Designing a nanobody against an FMN-binding domain protein

An arginine on one of the target's strands meets both an acidic and an aromatic side chain of the starting nanobody, in a site rich in positive charge. The target is an FMN-binding domain-containing protein from Fusobacteriaceae. All structures and binding effects here come from computer prediction, not laboratory measurement.

Target sequence: MKKILIVVGILSGISAFAADHRDGTYRGVFVSGQETQTEVQFKLKNDIVSNTRFRTLQYKGKNYLKDKNLENIKNEYLAALKATEGKNINDAKEMLYSPEKIEMAGATVRASKIRAAMQNALNSGVYKPDNK

Starting nanobody, the binder: QVQLVETGGGLVQAGGSLRLSCAASGNISDLIEMGWYRQAPGKQRELVAAIADDGFIDYADSVQGRFTISRDNAKNAVYLQMNSLTPEDTAVYFCNAETERPRGRIRYIPYWGQGTQVTVSS

Folding the sequences together gives this model.
């Protein structure tokens, strides 16, 4: 009795393997000098990225999120960030190392800021609002 | 300074509905996001729903499909329509707003309402 059914049960348990990161909303930054140039927010569920957005996107005082003359630059950043959706977080970071697969001007430097902000978010853990 | 005034909490039976309202006043020109968080006794405050000035919306998984957030930019108000309520939705609900900071390391500034009790009886 005792034999093959137990092995099948073990295999079924493998499919329930937990994610490496807690599920929730993450916020992370890339800072250069005294300037937060990139802040990202995203959701992780079973390590899968979703619901991404920039909360801050600026360079040397130029606010790419608010300045209509910089909308093309904003849209290039946003395309790179949106390309992470649906991927495992590790695959998303790996994609951002390969900027030639992303249609983004200056992709090496700009993708590295997104990647750094995402890693900073992982290091910080699930976002918990300050209620003071 | 931003002040948030919440209304619409109360007692409701399971399966029922409530609508929460929150109006922002004060230095509101830099508001970039408004939303709702909730806190049950002995638990951490958690996101329920948020809506940003660019139209981005986020819901907690536990309320997706049952709750709807909306915003009236002319009134600087946010609303939470809560349908199909269950006892697990019982909590104090806090309105939240965030303003954009100037350049620098400092992130957005959060503001909180006083909270409104929602109690869902079985």
């Amino acid at each position: 009795m005792k034999k093959i059914l137990i092995v099948v049960g073990i295999l079924s348990g493998i499919s329930a393997f937990a994610a490496d990161h807690r599920d929730g909303t993450y916020r992370g930054v890339f800072v250069s000098g005294q300037e937060t140039q990139t802040e990202v927010q995203f959701k992780l569920k079973n390590d899968i990225v979703s619901n991404t957005r920039f909360r801050t996107l600026q360079y040397k005082g130029k606010n790419y999120l608010k300045d209509k003359n910089l909308e093309n630059i904003k849209n290039e950043y946003l395309a790179a960030l949106k390309a992470t959706e649906g991927k495992n977080i590790n695959d998303a970071k790996e994609m951002l190392y390969s900027p030639e697969k992303i249609e983004m001007a200056g992709a090496t430097v700009r993708a590295s800021k997104i990647r750094a902000a995402m890693q900073n978010a992982l290091n910080s853990g699930v976002y918990k609002p300050d209620n003071k | 300074q931003v002040q948030l005034v919440e209304t619409g909490g109360g007692l409701v039976q399971a399966g029922g509905s409530l609508r929460l309202s929150c109006a922002a006043s004060g230095n509101i020109s830099d508001l970039i996001e408004m939303g709702w968080y909730r806190q049950a006794p002995g638990k951490q405050r958690e996101l329920v729903a948020a809506i940003a000035d660019d139209g981005f919306i986020d819901y907690a998984d536990s309320v997706q499909g049952r709750f709807t957030i909306s915003r009236d930019n002319a009134k600087n108000a946010v609303y939470l329509q809560m349908n199909s309520l269950t006892p697990e939705d019982t909590a104090v609900y806090f309105c939240n707003a965030e303003t954009e900071r100037p350049r620098g390391r400092i992130r957005y500034i959060p503001y909180w309402g006083q909270g409104t009790q929602v109690t869902v009886s079985s």

Numbering is sequential along each chain, not by an antibody scheme. Every step edits the binder, beginning from the current lead.

1. Is R105I, in CDR3, predicted to make a better binder? Result: Yes, it is. The arginine lay against target V31 and Q34 and hydrogen-bonded to target G33, Q34 and T36. Isoleucine finds no lasting partner, the binder repositions, and its Y108 lets go of target R55 and T56. These losses do not explain the gain. This becomes the current lead.

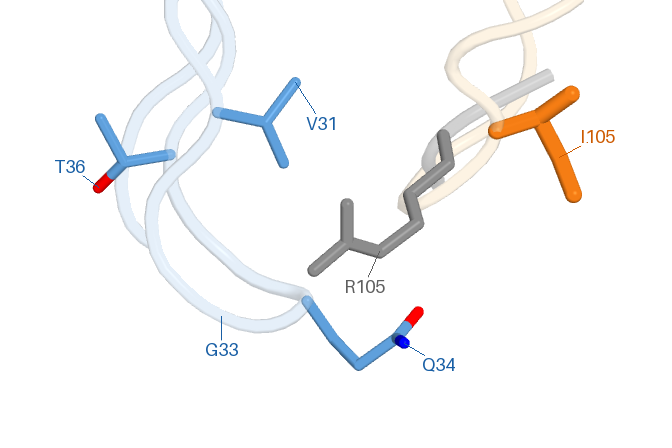
R105I near target V31, G33, Q34 and T36, with the old side chain gray, the new one orange and target residues blue. The close-ups each come from a single predicted structure, whose polar contacts are dashed; a bond that most other predictions lack is treated as absent in the text.

2. With I32L/D58E/E98T, would the modelled complex be more or less stable? Result: Far less stable. In the lead, binder I32 rests against target R55, D58 pairs with target K43, and E98 bridges target R27 and R55. The variant cannot be placed reliably. Removing the acid between two arginines is a plausible cause, though no edit is isolated.

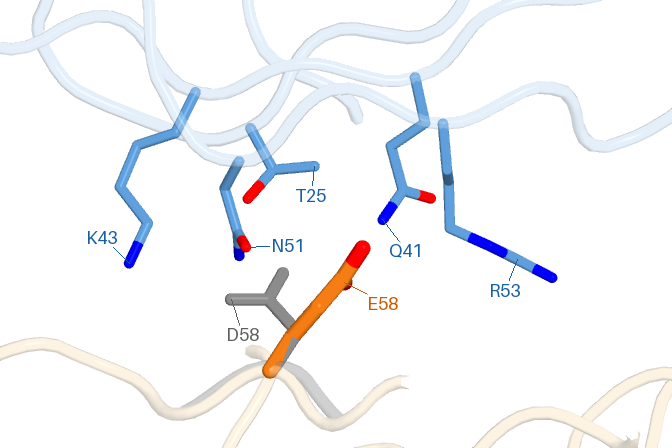
D58E, overlaid on the earlier pose, near target T25, K43 and N51.

3. Is F56E/R101E expected to weaken binding? Result: Yes, greatly. Binder F56, in CDR2, covered target N51 and R53, while R101, in CDR3, touched target E39 and made a backbone hydrogen bond to target Q37. No dependable binding geometry emerges. Losing the ring, or bringing an acid near target E39, could be responsible.

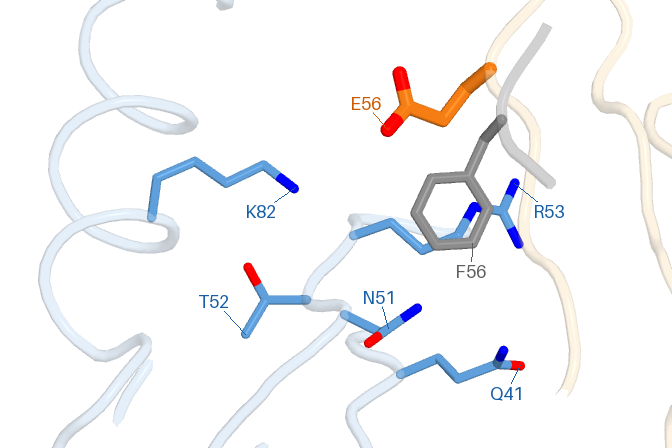
F56E near target N51, T52 and R53.

4. Does G104R, in CDR3, improve predicted binding? Result: No, it worsens it. Glycine only grazed target Q37. Arginine lies against target E35 and bonds backbone to backbone with target T36. The binder shifts, adding contacts that include a salt bridge from its D54 to target R53. These gains leave the decline unexplained.

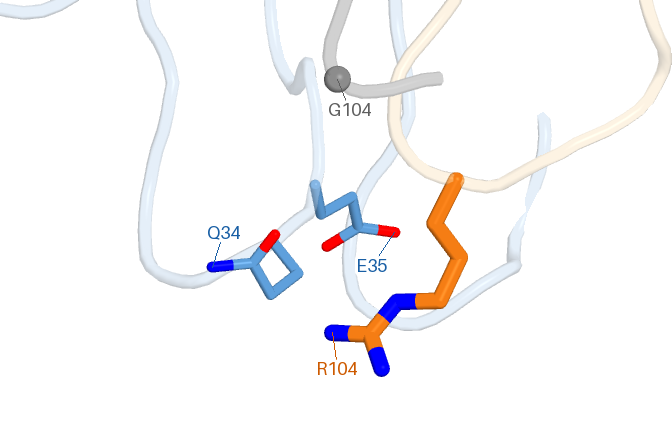
G104R near target Q34 and E35, with the old binder overlaid on the new pose.

5. Would F56P/G104S/I109F raise or lower the complex's computed stability? Result: Lower it sharply. Binder G104 and I109 only skimmed the target, whereas F56 lay across target N51 and R53. The variant has no trustworthy placement. Proline is the likeliest culprit, since it removes the ring and constrains the CDR2 backbone.

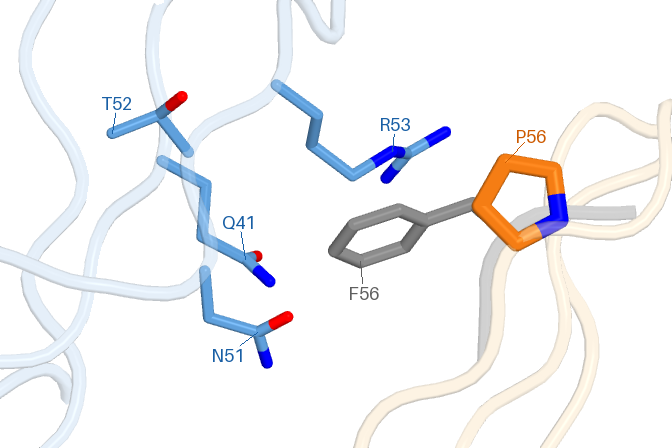
F56P, overlaid on the earlier pose, near target N51 and R53.

6. Does E98Y/R101T/I109T, all in CDR3, make a weaker binder in prediction? Result: Yes, a much weaker one. Binder E98 paired with target R27 and R55, R101 met target Q37 and E39, and I109 brushed target D130 and N131. The variant's position is uncertain. As in step 2, losing the acid at 98 may matter most.

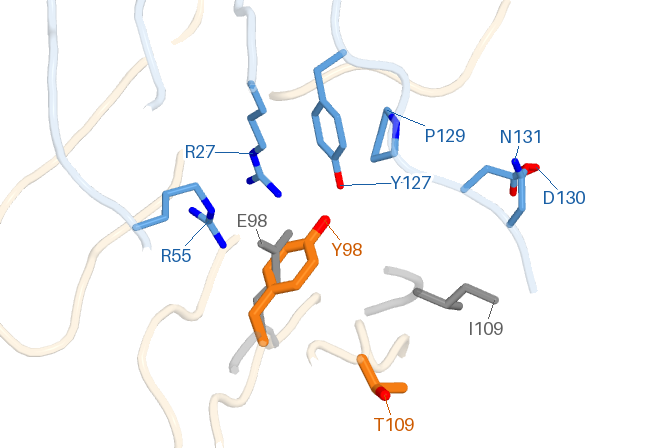
E98Y and I109T, overlaid on the earlier pose, near target R27, R55, D130 and N131.

7. Is D53Q/G104N/I105L predicted to bind better? Result: No, worse. Binder position 53, in CDR2, loses its faint touch with target K66, which pairs with binder E100 instead. N104 settles against target Q34, and L105, like isoleucine, has no regular partner. The contacts offer no clear cause.

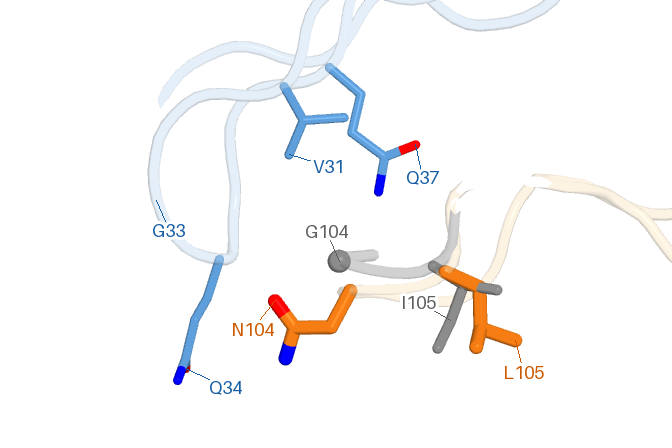
G104N and I105L near target V31, Q34 and Q37.

8. If F56E/R101N/G104N went in, how would the modelled complex fare? Result: It would be far less stable. With no reliable placement, new contacts cannot be read. Binder F56, formerly against target N51 and R53, and R101, beside target Q37 and E39, are again replaced together. Position 101 is neutral this time, so charge repulsion there cannot explain both this and step 3.

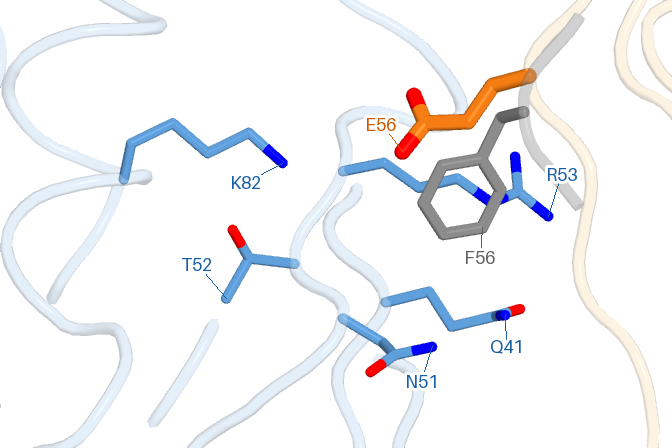
F56E beside target Q41, N51 and R53.

9. Is I32D/T99V/Y108F expected to bind more weakly? Result: Not weaker; stronger, in fact. In CDR1, binder position 32 trades contact with target R55 for a salt bridge to target R53, which binder E33 releases. In CDR3, F108 lies against target R55 and T56, where tyrosine had no stable contact, and V99 loses a faint touch with target R55. The binder shifts, and its D54 also pairs with target R53. Acids and a ring plausibly suit these arginines, but the credit cannot be divided. This becomes the current lead.

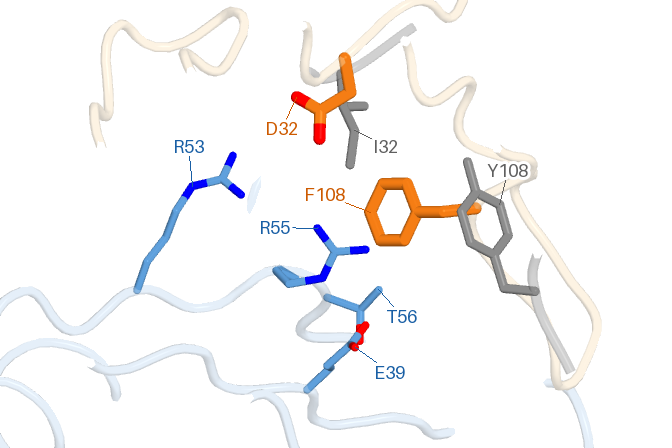
Y108F and I32D near target R53, R55 and T56, with the old binder overlaid on the new pose.

10. Does A52V/D54G/G104D give a better predicted binder? Result: No, a worse one. In CDR2, V52 presses closer to target R53, but G54 gives up the salt bridge to it, although binder E33 regains one. D104 loses glycine's backbone bond with target Q34, and binder I57 its bond to target N51. These losses may outweigh the added packing.

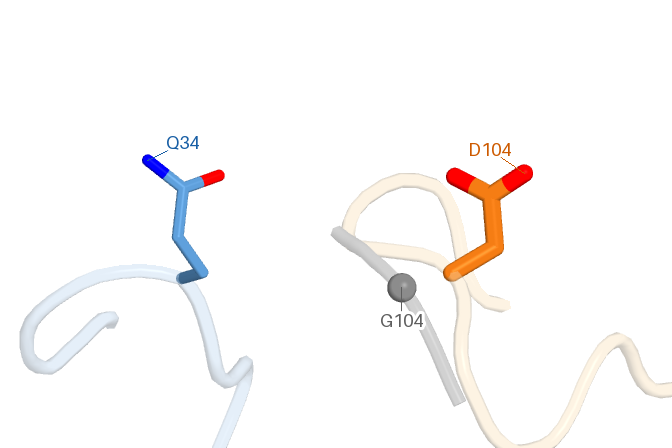
G104D near target Q34.

11. With A52W/D58Q/R107H, would the computed complex be more or less stable? Result: Much less stable. Binder A52 sat just at target R53, D58 engaged target T25, K43 and N51, and R107, in CDR3, met target Q37, T56 and Q58. No credible arrangement is found. Tryptophan may be too bulky for alanine's place, though the other edits could contribute.

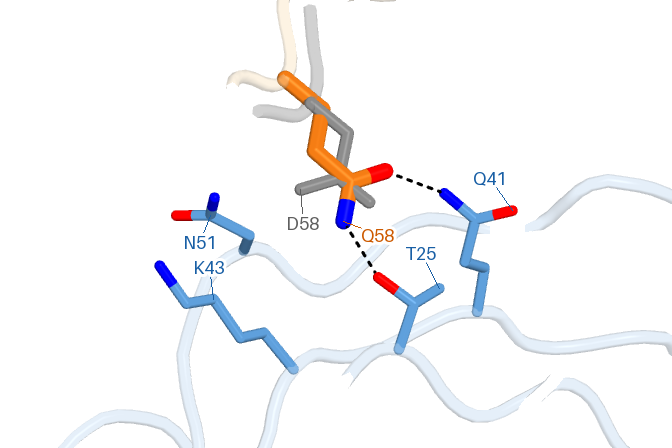
D58Q near target T25, K43 and N51.

12. Does D58S/I105P/R107G weaken predicted binding? Result: Not weaker, just about equivalent. Binder S58 hydrogen-bonds to target Q41 and N51, dropping target T25 and the K43 salt bridge. P105 loses touch with target V31 and Q37, and G107 keeps none of arginine's contacts. New framework contacts with target T25, K43 and K128 may compensate. The lead is unchanged.

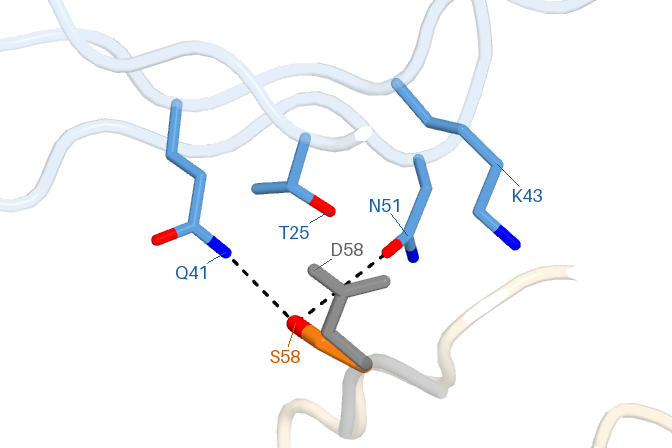
D58S near target T25, Q41, K43 and N51.

13. Is F56Y/R107W expected to improve the binder? Result: No, it fares worse. Binder Y56 keeps the ring against target N51 and R53 and adds a hydrogen bond to target Q41. W107 loses arginine's contacts with target Q37, T56 and Q58. Those also vanished in step 12 without net cost, so tryptophan's bulk or the added hydroxyl may be at fault.

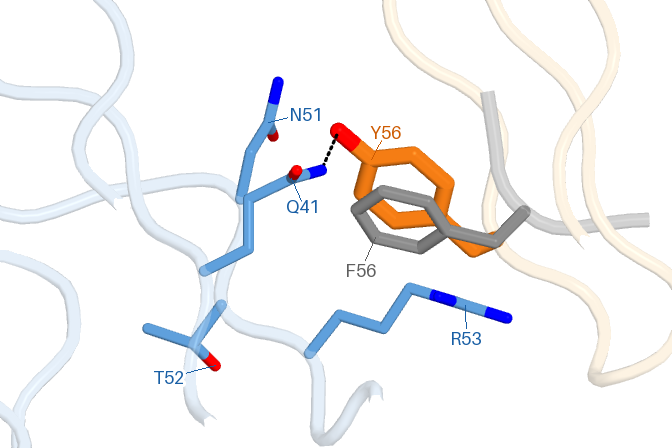
F56Y near target Q41, N51 and R53.

14. Would P102G/G104R make the modelled complex more or less stable? Result: More stable. Binder G102 gives up proline's slight touch with target Q58. R104 exchanges glycine's backbone bond to target Q34 for packing and a salt bridge with target E35, and the backbones of binder R103 and R104 bond to target Q58. G104R alone hurt in step 4, without that salt bridge. A more flexible loop, or the edits from step 9, may now let arginine fit. This becomes the current lead.

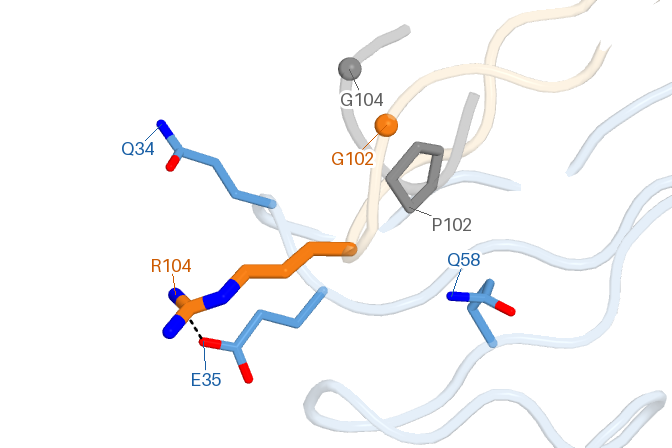
G104R and P102G near target Q34, E35 and Q58, with the old binder overlaid on the new pose.

15. Is D58N/I105F predicted to be a weaker binder? Result: Not weaker, roughly equal. Binder N58 keeps hydrogen bonds to target T25 and N51 but loses the K43 salt bridge, again suggesting that charge is dispensable here. F105 touches target V31, Q34 and Q37, where isoleucine touched Q34, E35 and Q37. The lead is unchanged.

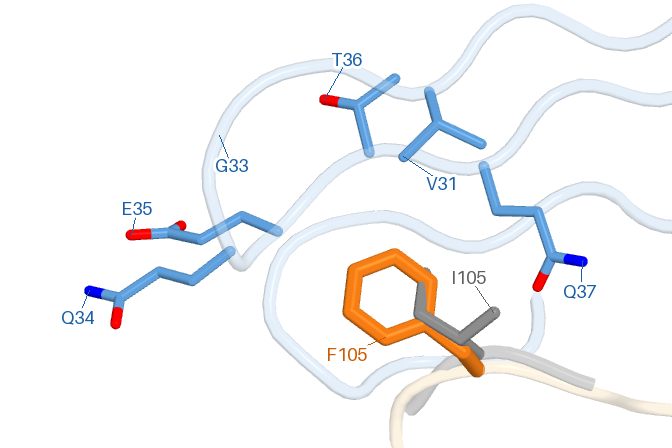
I105F near target V31, Q34, E35 and Q37.

The best design comes from step 14 and carries I32D/T99V/P102G/G104R/R105I/Y108F. It is predicted to bind far better than the start, with a confidently modelled interface.

Final sequence: QVQLVETGGGLVQAGGSLRLSCAASGNISDLDEMGWYRQAPGKQRELVAAIADDGFIDYADSVQGRFTISRDNAKNAVYLQMNSLTPEDTAVYFCNAEVERGRRIIRFIPYWGQGTQVTVSS

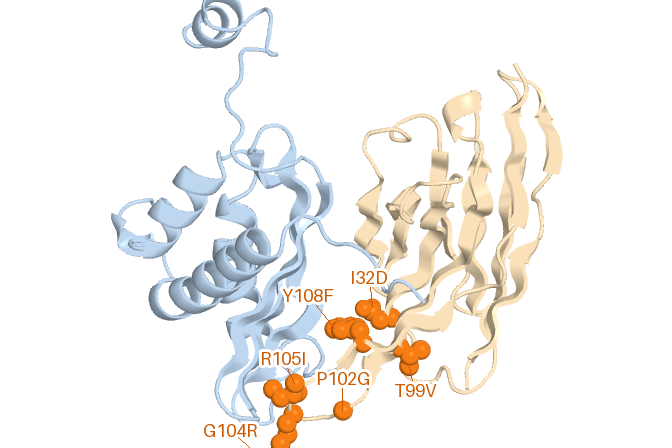
The final complex, with the target pale blue, the binder pale orange and side chains differing from the start as orange spheres.

The predictions favor acids facing the target's basic residues: binder D32 and D54 at target R53, E33 at R27, E98 at R27 and R55, and E100 at K66. They favor phenylalanine at binder 56, over target N51 and R53, and at 108, over target R55 and T56. Binder 58 appears to need a short hydrogen-bonding side chain for target N51, with charge optional. In CDR3, isoleucine is preferred to arginine at 105, and arginine at 104 suits target E35 when accompanied by G102 and the earlier edits.

The predictions discourage replacing binder F56, E98 or R101, lengthening the side chain at 58, and placing tryptophan at 52 or 107, although each was tried only alongside other edits. Extra contacts alone do not guarantee stronger predicted binding.